# Side-chain substitutions in a nanobody against a cupin protein

The target is a cupin type-2 domain-containing protein from the Terrabacteria group.

Target sequence: MGYFVSKNNVKGTQKEGHISYPMLDANNGCKAGFCSGITFYTCTEYSPPGRHDDQEGFIVMEGKGWAKVDNEEFRLKPDVCFVAPAGITHSIKRDPDSEYVKVCWFHGAI

Starting nanobody, numbered sequentially along the chain: QVQLQESGGGLVQPGGSLRLSCAASGTILSRNYLGWYRQAPGKERELVASIISRDITGYAESVEGRFTISRDNVKNTLYLQMNSLKPEDTAMYYCRDISEKSWGQGTQVTVSS

Folding the sequences together gives this model.
């Protein structure tokens, strides 16, 4: 069990429209559903929306694009932070001239 | 405009390995989103591995730990190393820039006991 992990030591999981790197979880001592990772969103159109039983927070690290949480749409650029509350859908898309939108995400209890 | 040609398919026993190649002509493989799709008989095409930029790679859960995508920018070639092959990996395999709409002829991989 270790307190840190580098993305370079994690294999990315291909999802529809994004590549996700789950990084911190219970194997690192995270508890109560806490986990975090990095995801690269590669789609230029929203699809498919995510939804979780817990809340998910996001910090945009690189790139430009858009997010939609429930019915609210807003601009993404580095240093934007947002939340998808439990049960609420979220979607992210990149601008055509950004290769991706890179986010750090984290899940919290409820 | 990049033209891509798949090769390296064949017949292999379960547990075996193959390395697929995707050669580019003209300009170097772009910095765009590249990938390997497969299509088994009667199924939809599935993106099984992808790479963006330099080293951002993603794998479908069905192939994770067994397949490795890579690129050689000097040779303008995208690769798919396929290890521990299973009968369910039998499919036509295609490479492409994921933003493109057209498909090539692909290369057949057959894993039979």
């Amino acid at each position: 069990m270790g307190y840190f992990v580098s993305k370079n030591n994690v294999k990315g999981t291909q999802k529809e429209g994004h590549i996700s790197y789950p990084m911190l979880d219970a194997n690192n001592g995270c508890k109560a559903g806490f986990c975090s990772g990095i995801t690269f969103y590669t789609c230029t159109e929203y699809s498919p929306p995510g939804r979780h039983d817990d809340q998910e927070g996001f910090i945009v690290m690189e790139g430009k694009g858009w997010a939609k949480v429930d019915n609210e749409e807003f601009r993404l650029k580095p240093d934007v932070c947002f939340v998808a509350p439990a049960g609420i859908t979220h979607s992210i898309k990149r601008d055509p001239d950004s290769e991706y939108v890179k986010v750090c995400w984290f899940h919290g209890a409820i | 405009q990049v033209q891509l040609q798949e090769s390296g398919g064949g017949l292999v026993q379960p547990g075996g390995s193959l390395r697929l190649s995707c050669a580019a002509s003209g300009t170097i493989l772009s910095r765009n989103y590249l990938g390997w799709y497969r299509q088994a008989p009667g199924k939809e095409r599935e993106l099984v591995a992808s790479i963006i930029s330099r080293d951002i790679t993603g794998y479908a859960e069905s192939v994770e730990g067994r397949f490795t995508i890579s690129r050689d920018n000097v040779k303008n070639t995208l690769y798919l190393q396929m290890n521990s092959l299973k009968p369910e990996d039998t499919a036509m395999y295609y490479c492409r820039d994921i933003s493109e709409k057209s498909w090539g002829q692909g290369t057949q991989v057959t894993v039979s006991s």

All structures and binding outcomes described here are computational predictions, and none has been measured.

## 1. L29→V, R31→K and I98→F

The first trial combines L29→V and R31→K in the binder's CDR1 with I98→F in CDR3, and predicted binding is essentially unchanged. R31 only grazes target E99, and none of the new side chains holds a steady contact. The starting sequence remains the working design.

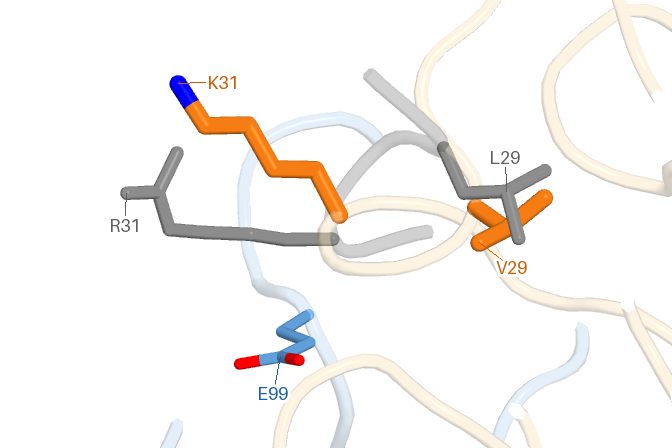
R31→K and L29→V with target E99, showing old side chains in gray, new ones in orange and the target in blue. Here and below, any dashes link polar atoms that lie close in one sampled model; some don't hold up in repeat predictions, and the text doesn't count them.

## 2. I56→L

I56→L in CDR2 is expected to reduce affinity sharply. The isoleucine rests against target F40 and Y100, whereas the leucine variant cannot be placed reliably. Both are hydrophobic and equal in size, so shape is the likely issue: this aromatic patch may favor branching close to the backbone.

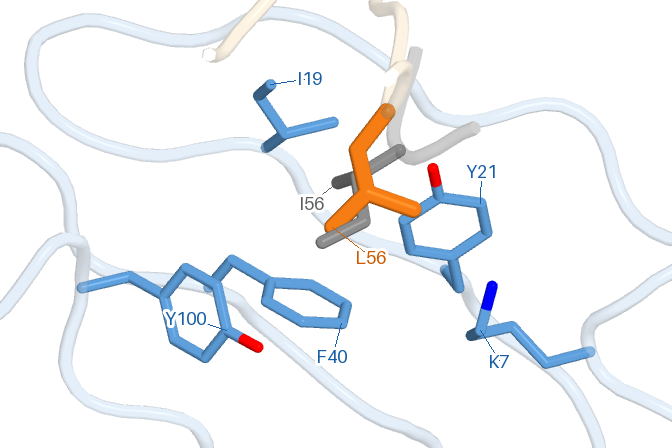
I56→L with target I19, Y21, F40 and Y100.

## 3. Y33→H

With Y33→H in CDR1, the nanobody is a poorer predicted binder. Y33 hydrogen-bonds to target Q14 and lies against T42, but the variant has no dependable binding mode. Histidine is also aromatic and polar, yet it may be too short to do both jobs.

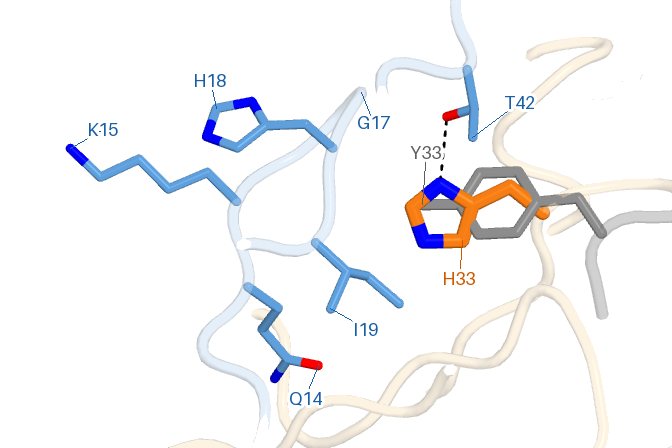
Y33→H with target residues including Q14, I19 and T42.

## 4. Y33→T, S50→L and G58→H

Combining Y33→T with the CDR2 substitutions S50→L and G58→H gives a far poorer predicted binder. The side chains that hydrogen-bond to target Q14 are removed, and a ring is added where G58 skims target G12, T13, Q14 and I19. No convincing complex emerges, and lost bonds cannot be separated from possible crowding.

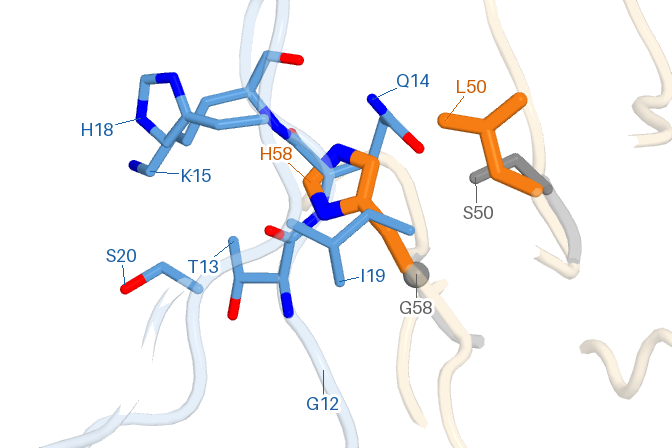
G58→H and S50→L laid onto the earlier pose, with target G12, T13, Q14 and I19.

## 5. S50→L

On its own, S50→L is expected to reduce affinity. The serine hydroxyl hydrogen-bonds to target Q14, which the bulkier, nonpolar leucine side chain cannot do, and the variant's placement is uncertain. The penalty is smaller than in trial 4, suggesting that at least one other substitution there adds harm.

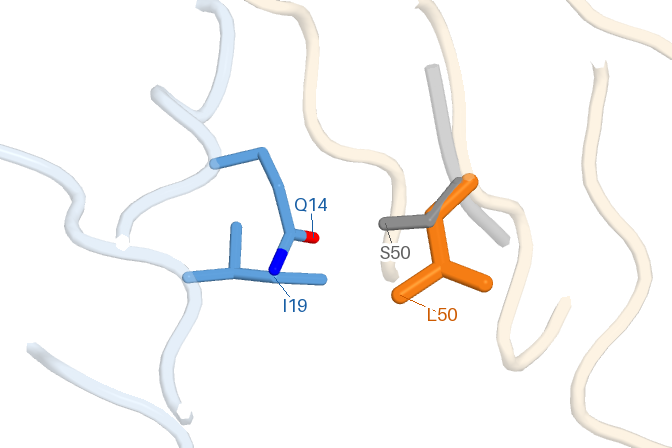
S50→L with target Q14 and I19.

## 6. R31→K

R31→K alone yields a better predicted binder and becomes the working design. The positive charge is retained, while arginine's marginal contact with target E99 disappears. The contacts do not explain the gain, or why it is absent when L29→V and I98→F accompany it in trial 1.

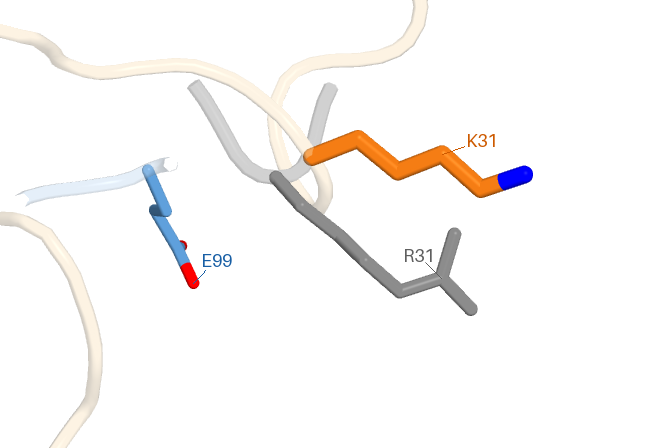
R31→K with target E99.

## 7. R54→I

R54→I in CDR2 leaves predicted affinity about level and is not kept. Neither residue engages the target steadily here, which may be why exchanging a charge for a hydrophobic group matters so little.

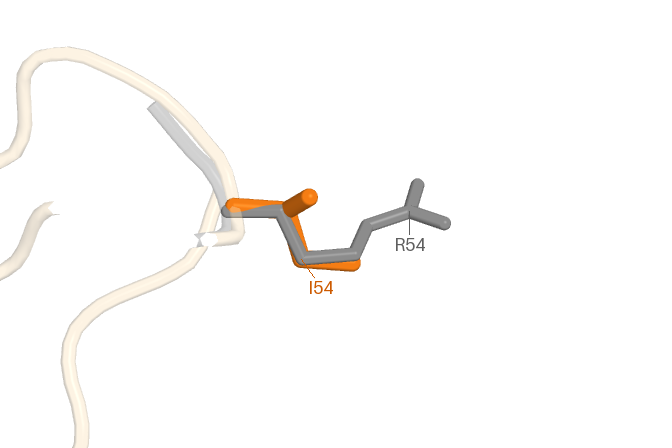
R54→I, with no target residue close enough to draw.

## 8. I52→L, R54→I and I56→V

Together, the CDR2 substitutions I52→L, R54→I and I56→V are expected to enhance affinity, and all join K31 in the working design. L52 keeps the contacts of I52 with target I19, E99 and Y100 and adds F40. V56 retains target F40 and trades Y100 for I19 and Y21, while I54 now covers Y100.

Elsewhere, binder Y33 comes to rest on target E99, and binder S53 gains backbone and side-chain hydrogen bonds to that glutamate, although binder D55 loses its backbone bond to target K7. The loop appears to fit the hydrophobic patch better as a unit, and no single substitution can be credited.

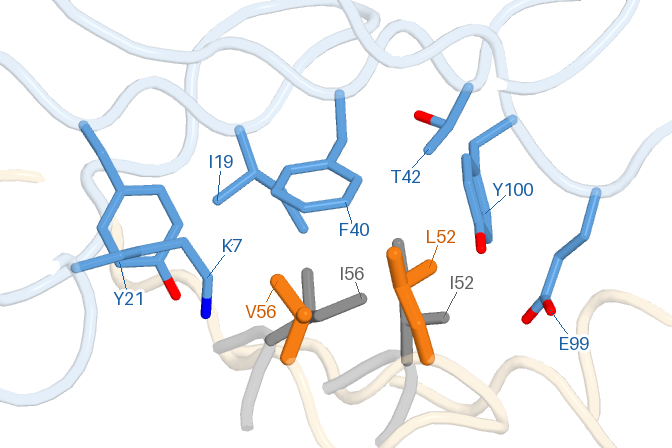
I52→L and I56→V with target I19, Y21, F40, E99 and Y100.

## 9. L52→I, I54→L, V56→I and I98→F

A far poorer predicted binder results from L52→I, I54→L, V56→I and I98→F. Binder position 52 exchanges target F40 for T42, position 54 leaves Y100, and position 56 gives up I19 and Y21 for Y100. Binder Y33 and S53 also lose their hold on target E99, while F98 makes no steady contact. Undoing the CDR2 arrangement is a plausible cause, even though every replacement is hydrophobic.

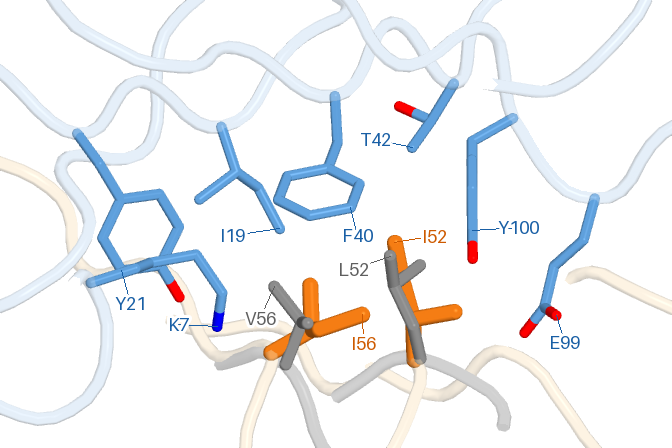
L52→I and V56→I with target I19, Y21, F40, T42 and Y100.

## 10. I28→T

Predicted binding holds steady after I28→T in CDR1, so the working design stays as it is. Position 28 has no lasting target contact with either side chain, consistent with its tolerance of a more polar residue.

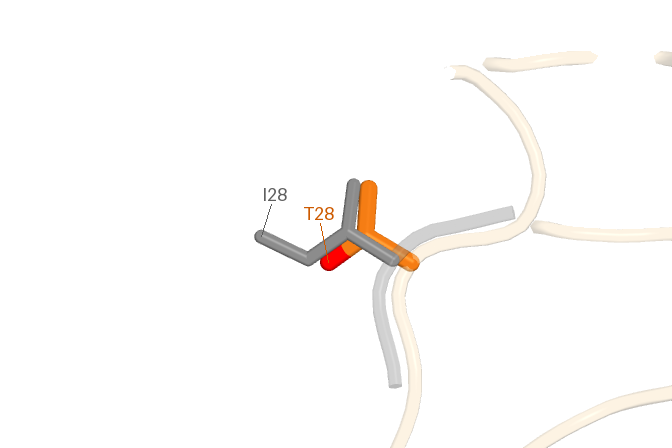
I28→T, with no target residue within drawing range.

## 11. L52→D

L52→D is expected to reduce affinity greatly. Leucine sits among target I19, F40, E99 and Y100, and the aspartate variant finds no reliable orientation. A carboxylate would probably pay to shed water in this largely nonpolar site, and target E99 may also repel it.

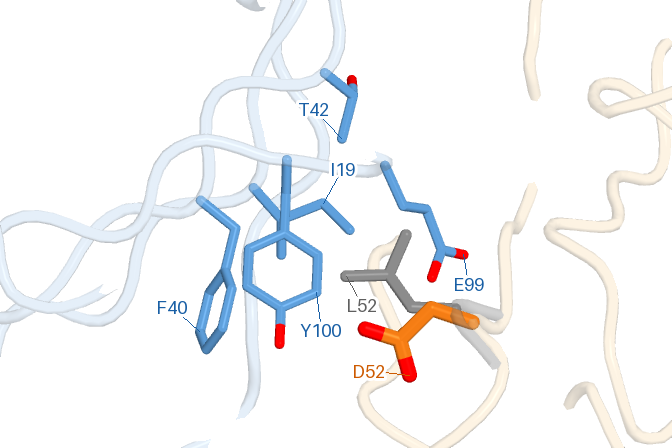
L52→D laid onto the earlier pose, with target I19, F40, E99 and Y100.

## 12. E100→K

Reversing a charge in the binder's CDR3 with E100→K makes no appreciable difference to predicted affinity and is not carried forward. Neither side chain contacts the target steadily. Binder V56 loses its contact with target I19, apparently at little cost.

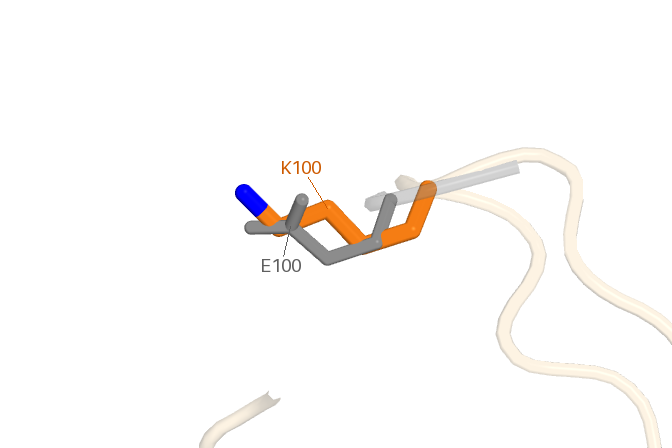
Binder E100→K, with no target residue near enough to show.

## 13. L52→I, I54→L and V56→I

The variant carrying L52→I, I54→L and V56→I is a poorer predicted binder. Position 52 again trades target F40 for T42, and position 56 trades I19 for Y100, although L54 stays on Y100. Target E99 loses its packing with binder Y33 and its backbone bond from binder S53.

These CDR2 substitutions are therefore unfavorable even without I98→F. The loss is larger in trial 9, but F98 has no direct contact that accounts for the difference.

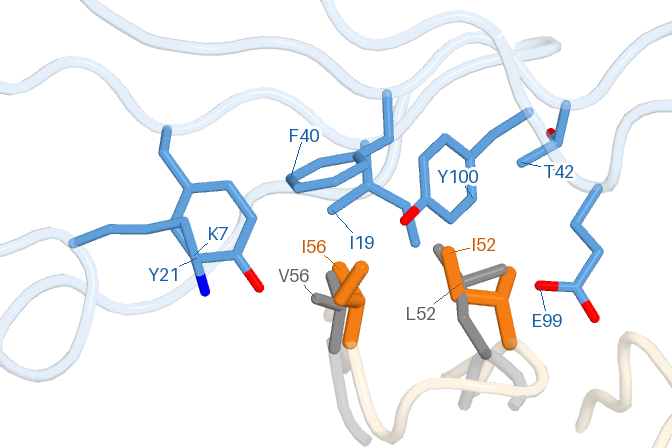
L52→I and V56→I with target I19, F40, T42, E99 and Y100.

## 14. L29→V, D55→G and E100→K

L29→V, D55→G and E100→K produce a comparable predicted binder and are not retained. None of these positions has a steady target contact before or after. Even within CDR2, position 55 seems to tolerate losing its side chain.

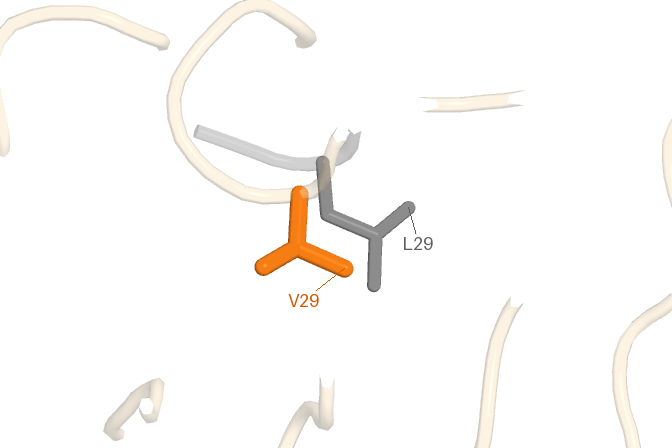
L29→V, with no target residue close enough to appear.

## 15. Y33→S, L52→V and S53→Y

Y33→S, L52→V and S53→Y are expected to reduce affinity severely. In the working design, Y33 hydrogen-bonds to target T42 and lies against T42 and E99, L52 occupies the hydrophobic patch, and S53 bonds to target E99. Shrinking the first two may leave gaps, and enlarging the third may cause crowding, but the modelled complex is too uncertain to tell.

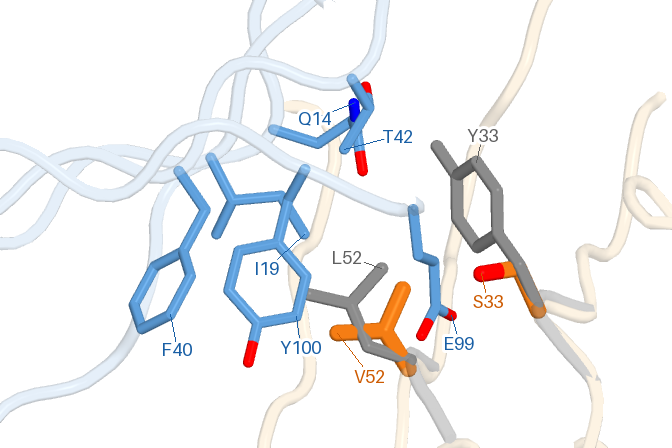
L52→V and Y33→S laid onto the earlier pose, with target I19, F40, T42 and E99.

## 16. S50→F, L52→K and I54→M

With S50→F, L52→K and I54→M, the nanobody is a much poorer predicted binder. Phenylalanine cannot reproduce the serine's hydrogen bond to target Q14, lysine brings charge toward target I19 and F40, and methionine replaces the isoleucine on target Y100. The variant has no well-defined placement, and any of these changes could contribute.

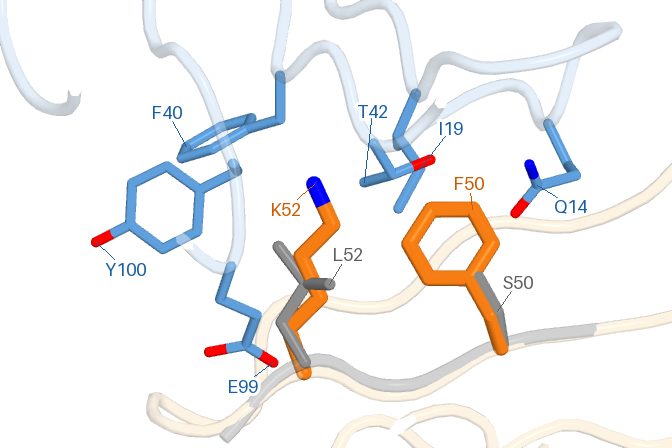
L52→K and S50→F laid onto the earlier pose, with target Q14, I19, F40 and Y100.

## 17. S50→N, S53→E, T57→Y and G58→Q

The CDR2 set S50→N, S53→E, T57→Y and G58→Q is expected to reduce affinity substantially. Each enlarges a small residue close to the target: S50 bonds to Q14, S53 to E99 and the T57 backbone to Y21, while G58 brushes G12, Q14 and I19. Crowding and repulsion between binder E53 and target E99 are plausible, though no trustworthy pose is available to check either.

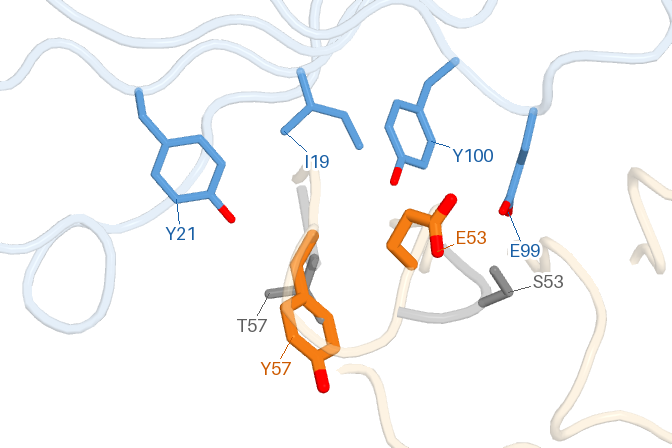
S53→E and T57→Y laid onto the earlier pose, with target I19, Y21, E99 and Y100.

## 18. Y33→W, I54→N and Y59→W

Introducing Y33→W, I54→N and Y59→W gives a far poorer predicted binder. W33 lacks the hydroxyl suited to bonding with target T42, and N54 offers target Y100 a polar partner in place of a hydrophobic one. Y59 in CDR2 pairs backbone to backbone with target G12 and Q14, which tryptophan could in principle preserve. With the variant's binding geometry unresolved, the cause remains open.

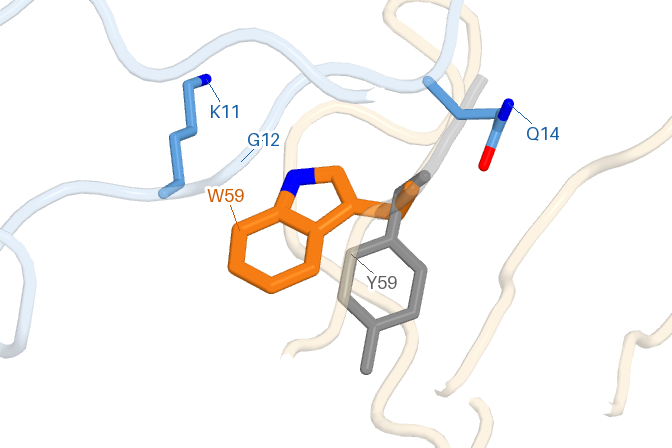
Y59→W with target K11, G12 and Q14.

## 19. I28→T, I98→F, S99→T and K101→D

I28→T in CDR1, together with I98→F, S99→T and K101→D in CDR3, is expected to enhance affinity, and the variant becomes the working design. None of the old residues has a steady target contact, and among the new ones only binder T99 lightly meets target E99. Binder L52 meanwhile loses target E99, and binder V56 loses target I19. These contacts do not explain the improvement or single out a substitution.

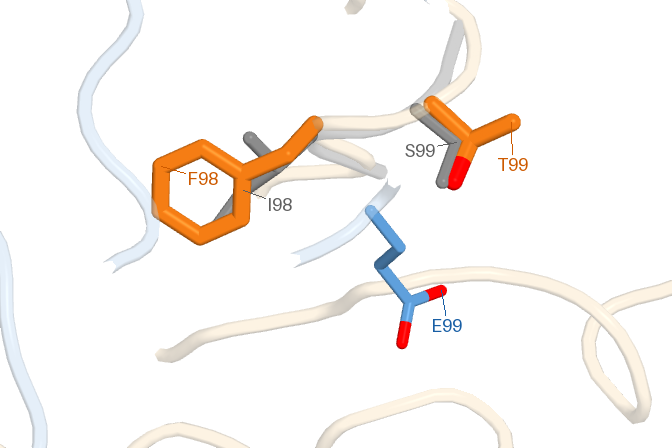
Binder S99→T and I98→F with target E99.

## The final design and what the predictions favor

The design from trial 19 is the best overall and a far better predicted binder than the starting nanobody, although its modelled interface is only moderately confident. It carries I28→T, R31→K, I52→L, R54→I, I56→V, I98→F, S99→T and K101→D.

Final sequence: QVQLQESGGGLVQPGGSLRLSCAASGTTLSKNYLGWYRQAPGKERELVASILSIDVTGYAESVEGRFTISRDNVKNTLYLQMNSLKPEDTAMYYCRDFTEDSWGQGTQVTVSS

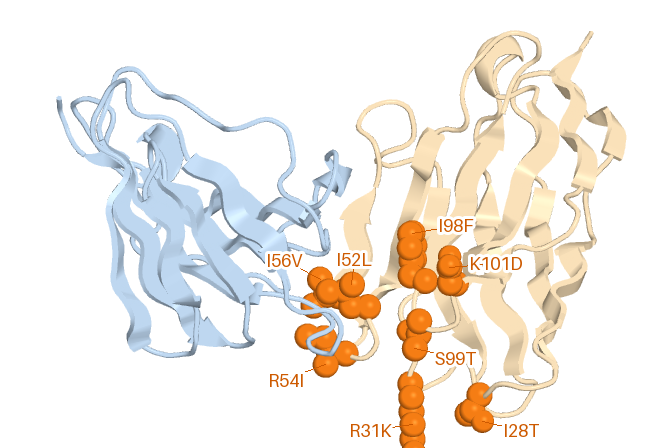
The final complex, with the target in pale blue, the binder in pale orange and side chains that differ from the start as orange spheres.

The predictions favor an interface carried mainly by CDR2. Binder L52, I54 and V56 together cover the hydrophobic surface formed by target I19, Y21, F40 and Y100. Their shape appears to matter as well as their hydrophobicity, since even exchanges among leucine, isoleucine and valine alter predicted affinity.

Around this patch, the models favor tyrosine at binder position 33 against target T42 and E99, and small hydrogen-bonding serines at 50 and 53 facing target Q14 and E99. Binder T57 and Y59 bond through their backbones, with glycine retained between them. In the framework, L47 rests on target Q14 and E61 forms a salt bridge with target K15, though neither is tested by substitution.

The changes to avoid, on these predictions, are charge at binder position 52, leucine at 50 or 56, and replacement of Y33. Added bulk at 53 and 57 to 59 is also suspect, but is tested only in combinations. Positions 28, 29, 31, 55 and 98 to 101 leave more room for variation and sometimes yield predicted gains, provided that the CDR2 packing and its surrounding hydrogen bonds are preserved.